# Side-chain changes in a minibinder for a Streptomyces SRPBCC domain-containing protein

The surface covered on this target, an SRPBCC domain-containing protein from Streptomyces, has a helical side, where a leucine and a tryptophan lie among acidic residues. Next to it, strands and loops offer exposed backbone, valines and scattered charges.

Target sequence: MSDAIPHGTSETRDGGVHLLHFELRLPHPVIRTWAAVATPEGLPTWLAAADVLEPRIGGAVALHWLNADAEGRHTVAEGTVTAWDMERVAEYTVGVHGRIRFHLERCGADGTAGTTLRFTNELRGTDELRLDNLAGWHHHFELLAAALEGRPMTGADWDAWTPDRWEQLRSQYAAVEYGGHSGPAGD

Starting binder, with three helices and 65 residues: SSLYFDLDDDEFFDKFSELYKELYELYSKAPNSKLHAQFSYTGGFSPHVLEDLEYYIEKIKEEME

This is the structural model for those sequences.
């Protein structure tokens, strides 16, 4: 099962501010999906270790990514919790990657079997950074879906990580942006 | 706290953008290098991101030798 994640979208505002959006329909209850996105136990199964997570507005958050570069270095991001509403909203504002917001709603035939996750990332940077982060979030959401299906990332999985899937996704995002549009917007 | 936030957000993001663009330019000239992809996925979240960008720029230049 390679690709159940819908492609994200983006819009860019003045000052190089990008808003990245994903919407996921996950066949898992809100309480399980919340645990995955909003707890120190859940986050490392698909995204990053939460060295610090104070679950309230103004609380501290410190994330460190478990995949390493070729030199053995790990990314660390620090910041604050900028929105918190249990089982509905978790928002972390960290480093150069900006504001990261998870919004959960119940869905499914009986309203208890599934979760709609609406994700927003607001960040400032180049167009290349925008594409890099669209691909990065898409790949992490593939890992989230797998974790919720009972296949969490383990330490060994993070140790074996490569950028190959990210590169494929980035090529897909770049091709959609340029293959269907040959000029700048507004011309 | 990050050293980027308190002193000069605009100067930080100008330098960040300058280095990011240079990295992509070098990557296009060194198509067999994987260093940019490794940075963009793992290094771009570092609190030392400007130094990380300079490091990867230097490494790609060395590969081009």
């Amino acid at each position: 099962m390679s690709d159940a994640i819908p492609h994200g979208t983006s819009e860019t505002r003045d000052g190089g501010v990008h808003l990245l959006h994903f919407e996921l329909r996950l066949p898992h209850p809100v309480i399980r999906t919340w645990a995955a996105v909003a707890t120190p136990e859940g986050l490392p199964t698909w995204l990053a270790a939460a060295d610090v997570l104070e679950p309230r507005i103004g609380g501290a958050v410190a994330l460190h990514w478990l995949n390493a570069d070729a030199e053995g270095r790990h990314t660390v991001a620090e910041g604050t919790v900028t929105a918190w509403d249990m089982e509905r909203v978790a928002e972390y504002t960290v480093g150069v990657h900006g504001r990261i917001r998870f919004h959960l709603e119940r869905c499914g035939a009986d309203g208890t079997a599934g979760t709609t996750l609406r994700f927003t990332n607001e960040l400032r940077g180049t167009d290349e950074l925008r594409l890099d982060n669209l691909a990065g979030w898409h790949h992490h959401f593939e890992l989230l879906a797998a974790a919720l299906e009972g296949r969490p990332m383990t330490g060994a999985d993070w140790d074996a990580w490569t950028p190959d899937r990210w590169e494929q996704l980035r090529s897909q995002y770049a091709a959609v942006e340029y293959g269907g549009h040959s000029g700048p917007a507004g011309d | 706290s990050s050293l980027y936030f308190d002193l000069d957000d605009d100067e930080f993001f100008d330098k960040f953008s300058e280095l990011y663009k240079e990295l992509y330019e070098l990557y296009s000239k060194a198509p067999n290098s994987k260093l940019h992809a490794q940075f963009s996925y793992t290094g771009g979240f570092s609190p030392h991101v400007l130094e990380d960008l300079e490091y990867y720029i230097e490494k790609i230049k060395e590969e081009m030798e």

All structures here were predicted, and the verdicts on binding were calculated from their interfaces, not measured. Each variant was made from, and compared with, the current lead, initially the starting design.

## F12W

With F12W, in helix 1, the prediction was essentially unchanged, and the mutation was not kept. Both rings rested against target V96, so the larger indole apparently added nothing useful.

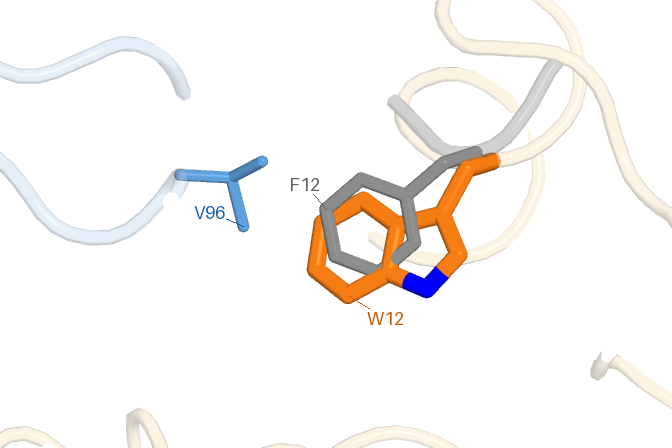
F12W beside target V96, with the old side chain gray, the new one orange and target residues blue. Only one of the repeated predictions is pictured each time, with dashes for its possible hydrogen bonds; only those that persist from model to model count as bonds in the text.

## G44I

G44I, in the loop after helix 2, came out level with the current lead and was set aside. Glycine had grazed target T75, V96 and H97, and isoleucine only brushed T75 and H97. Elsewhere, binder F13 and F16 gained contact with target G125, while binder Y41 lost its hydrogen bond to target H139.

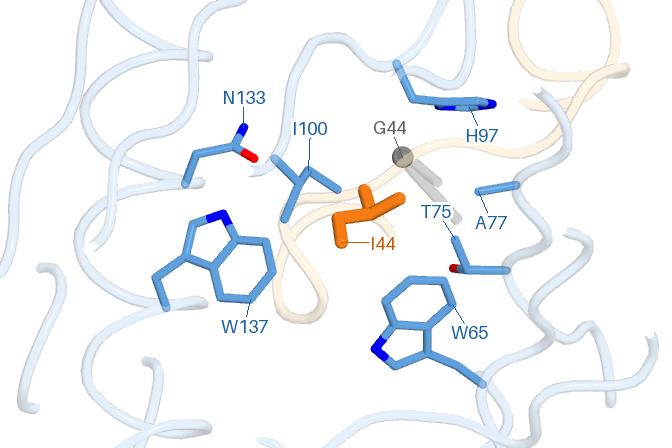
G44I near target T75, A77 and H97, with the old binder superimposed on the new pose.

## Y24E

The helix 1 mutation Y24E was predicted to bind far more weakly. Tyrosine had lain against target E128 and R170 and hydrogen-bonded to D132, whereas the variant could not be placed reliably. Trading an aromatic ring for a carboxylate beside those acids probably both removed packing and introduced repulsion.

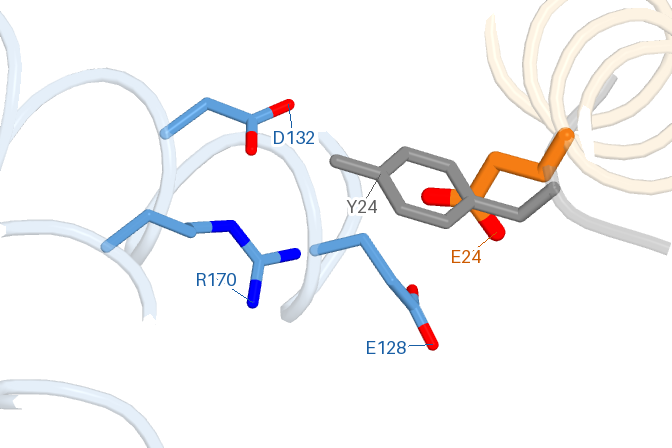
Y24E with target E128, D132 and R170.

## F16D

The calculation strongly disfavored F16D, also in helix 1. Phenylalanine had covered target L129, and with aspartate no dependable binding mode emerged. A charge is costly to bury against leucine, though losing the ring may have been enough.

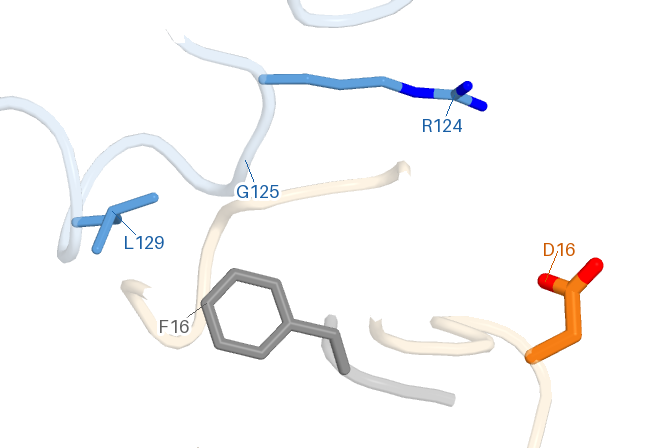
F16D superimposed on the earlier pose, near target R124, G125 and L129.

## T42K

T42K, at the end of helix 2, made no real difference to predicted binding and was not retained. Threonine had touched target N67 and W161, with a backbone hydrogen bond to T75. Lysine lay against target A68 and D69 instead, seemingly an even trade.

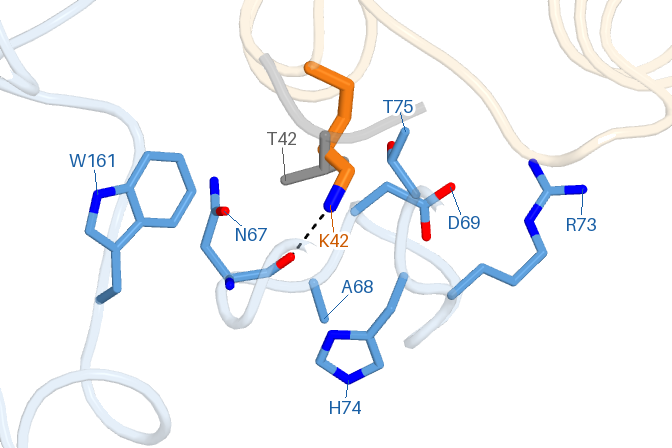
T42K among target N67, A68, D69, T75 and W161.

## K34Q

After K34Q in helix 2, the modelled interface neither improved nor deteriorated, so lysine stayed. Its salt bridge to target E167 disappeared, and glutamine found no consistent partner. Exposed ion pairs often contribute little because water competes for both charges, which may apply here.

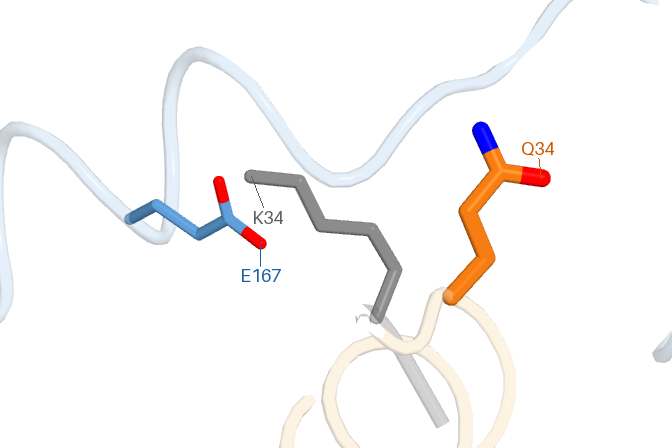
K34Q and target E167.

## S46R

S46R, in the loop after helix 2, came out far behind in the prediction. Serine had only skimmed target T75 and V76, and the arginine variant's placement was uncertain. The contacts do not explain the loss, although a long, charged side chain may fit poorly so near the target strand.

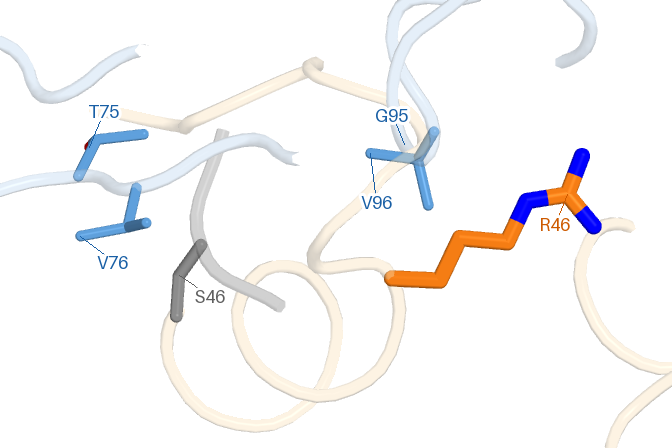
S46R overlaid on the earlier pose, beside target T75, V76, G95 and V96.

## S17D

The modelled interface improved with S17D in helix 1, and this variant became the current lead. Serine had scarcely reached target T126, while aspartate settled against both G125 and T126. That closer fit to the target loop plausibly outweighed the loss of the hydrogen bond between binder Y41 and target H139.

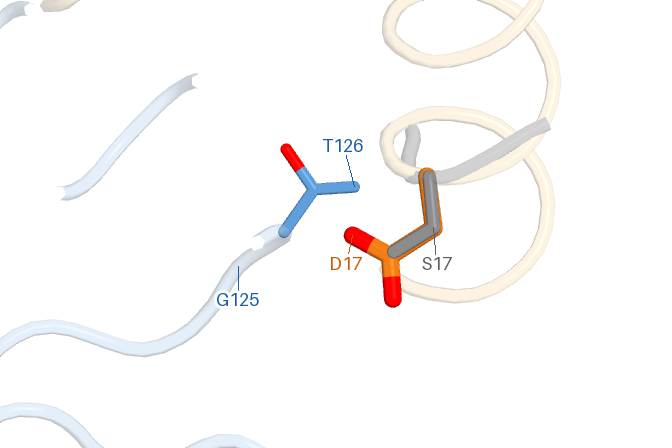
S17D next to target G125 and T126.

## Y41S

Y41S, in helix 2, was predicted to bind more tightly and joined S17D in the current lead. Tyrosine had reached target N67, G136, H139, H140, W161 and W166, hydrogen-bonding to H140. Serine touched target P163 and W166 and had a backbone hydrogen bond with N67.

Its neighbours adjusted too: backbone hydrogen bonding to target T75 passed from binder T42 and G43 to G44 and F45, and binder Q38 gained contact with target A70. The smaller residue may have let the helix end and loop seat better, despite the tyrosine's extensive contacts.

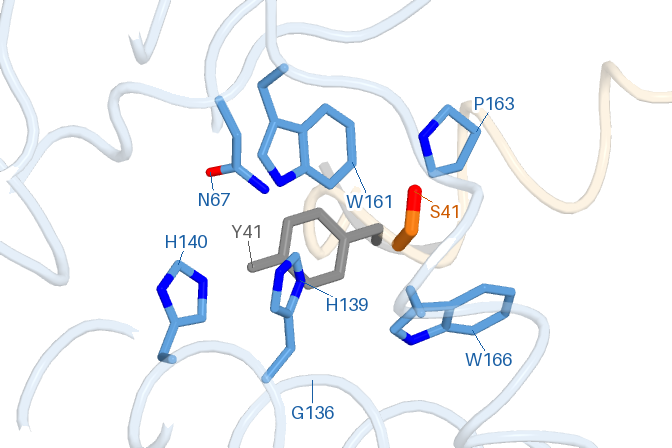
Y41S among target N67, H139, H140, W161, P163 and W166.

## D17P+P47A

Together, D17P+P47A gave what was expected to be a much weaker binder, with no trustworthy pose. Binder D17 had contacted target G125 and T126, and P47, in the loop after helix 2, had met target V76. Proline could well have distorted helix 1, but neither mutation was tested alone.

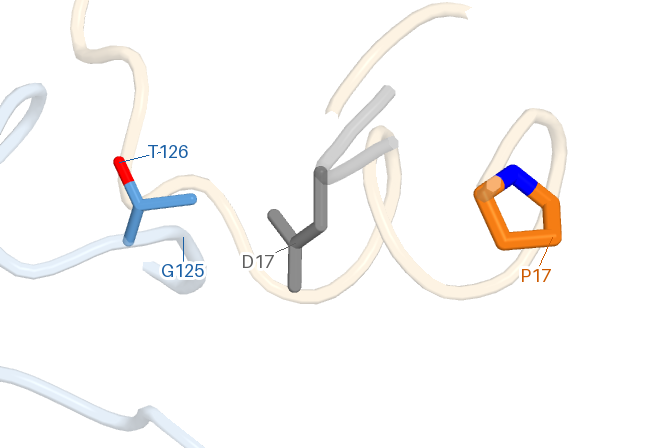
D17P overlaid on the earlier pose, with target G125 and T126.

## D10Y+F45L

The modelled interface deteriorated with D10Y+F45L. In helix 1, tyrosine replaced a salt bridge to target R124 with simple packing. In the loop, leucine kept phenylalanine's contacts with target T75, V96 and H97, but lost L129 and the main-chain hydrogen bond with V76. Binder G44 also lost its bond to target T75. The missing charge, a looser loop, or both could be responsible.

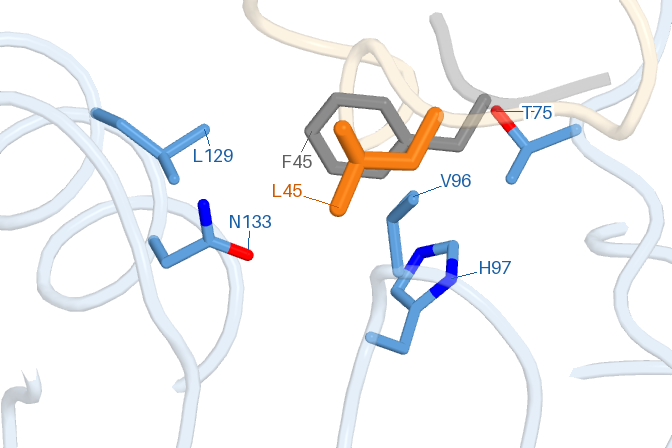
F45L with target T75, V96, H97, L129 and N133.

## H36Y

H36Y, in helix 2, came out ahead in the prediction and was carried forward. Histidine had leaned on target W166; tyrosine kept that contact, and also packed against and hydrogen-bonded to D132. Meanwhile binder Y24 gave up its hydrogen bond to target D132 and its interactions with R170. Position 36 may be the better place from which to offer that carboxylate a hydroxyl.

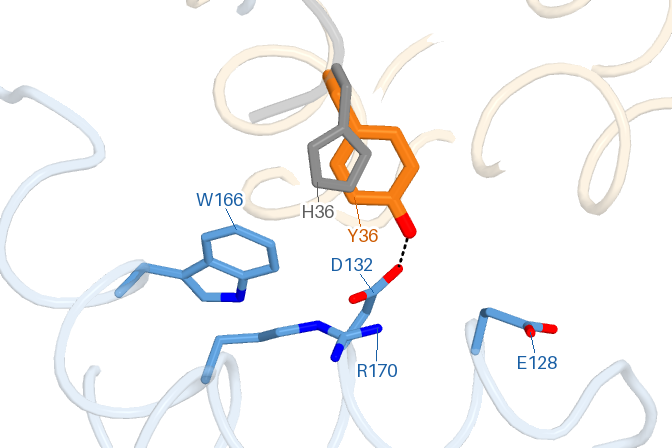
H36Y beside target E128, D132, W166 and R170.

## P31M

P31M, in the loop between helices 1 and 2, was disfavored by the calculation. Proline had made only glancing contact with target P184, and methionine made none that persisted. The interface offers little explanation, though proline's rigidity may have helped shape the turn.

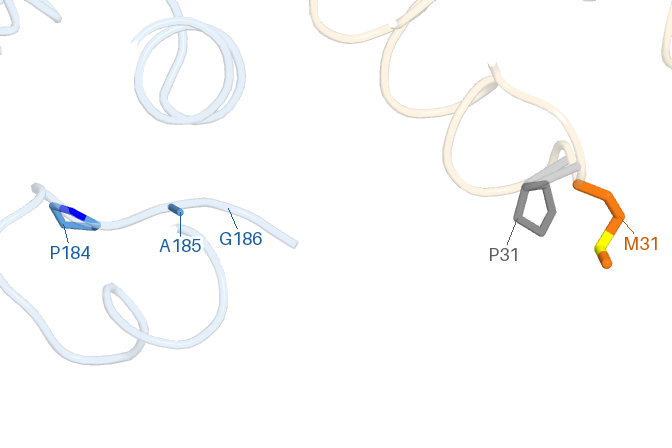
P31M near target P184, A185 and G186.

## F16S

Predicted binding was far weaker with F16S in helix 1. The ring that had covered target L129 was gone, and no convincing pose remained. Since neutral serine and charged aspartate both fared badly, lost hydrophobic bulk is the likeliest common cause.

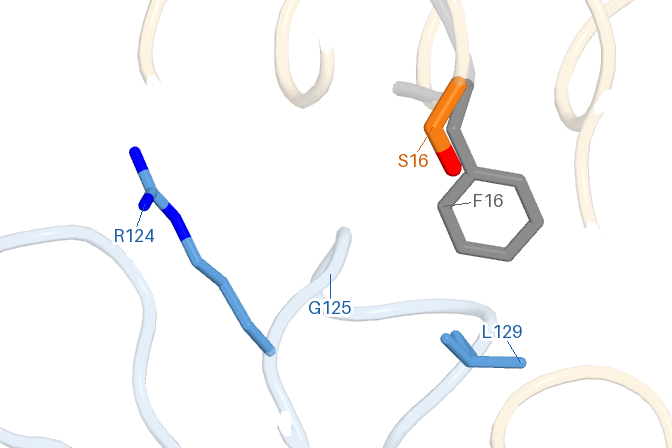
F16S superimposed on the earlier pose, beside target R124, G125 and L129.

## S40A+D52I

The calculation favored S40A+D52I, which became the current lead. In helix 2, alanine sat against target D132 and W166 as serine had. In helix 3, isoleucine exchanged a salt bridge with target R73 for packing against it. Binder S41 firmed up its contact with target P163, as did binder F45 its main-chain hydrogen bond with target V76. Alanine's preference for helices or isoleucine's nonpolar surface might have helped, but their effects cannot be separated.

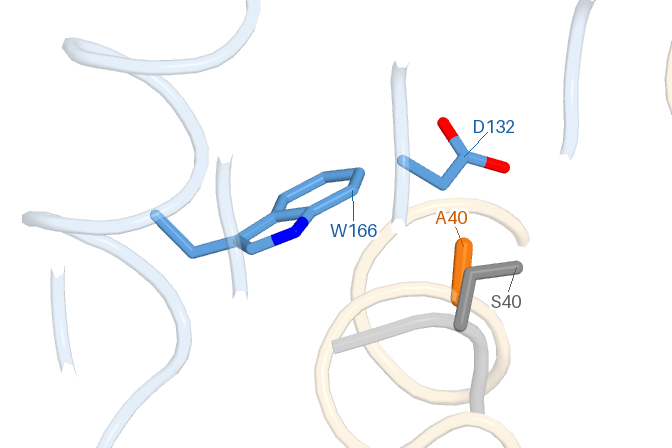
S40A against target D132 and W166.

## S17D+H36Y+S40A+Y41S+D52I

The best design overall carried these five mutations and was expected to be a much stronger binder than the start, with a confidently predicted interface.

Final sequence: SSLYFDLDDDEFFDKFDELYKELYELYSKAPNSKLYAQFASTGGFSPHVLEILEYYIEKIKEEME

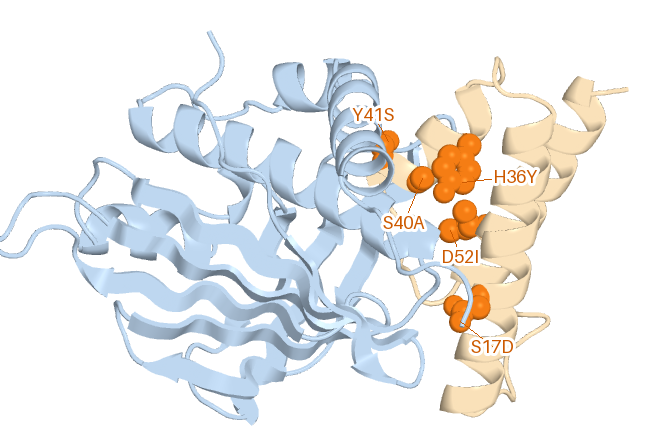
The whole final complex, with the target pale blue, the binder pale orange and side chains that differ from the start as orange spheres.

## What this target wants from a binder

The predictions favor an aromatic face on helix 1, especially F16 against target V96 and L129, and Y24 against target E128. Binder F12, F13 and Y20 complete that face, with tryptophan tolerated at 12, and aspartate is preferred to serine at 17, beside target G125 and T126.

On helix 2, they favor tyrosine at 36, which joins binder Y20 in hydrogen-bonding to target D132, and a small serine at 41 beside target W166. The following loop bonds through backbone to target T75 and V76 and presents binder F45 to target V96, H97 and L129. Alanine at 40 and isoleucine at 52 are supported only as a pair, while the lysine at 34 appears dispensable.

The calculations argue against small polar residues at binder position 16, glutamate at 24, methionine at 31 and arginine at 46, and against the combinations D17P+P47A and D10Y+F45L.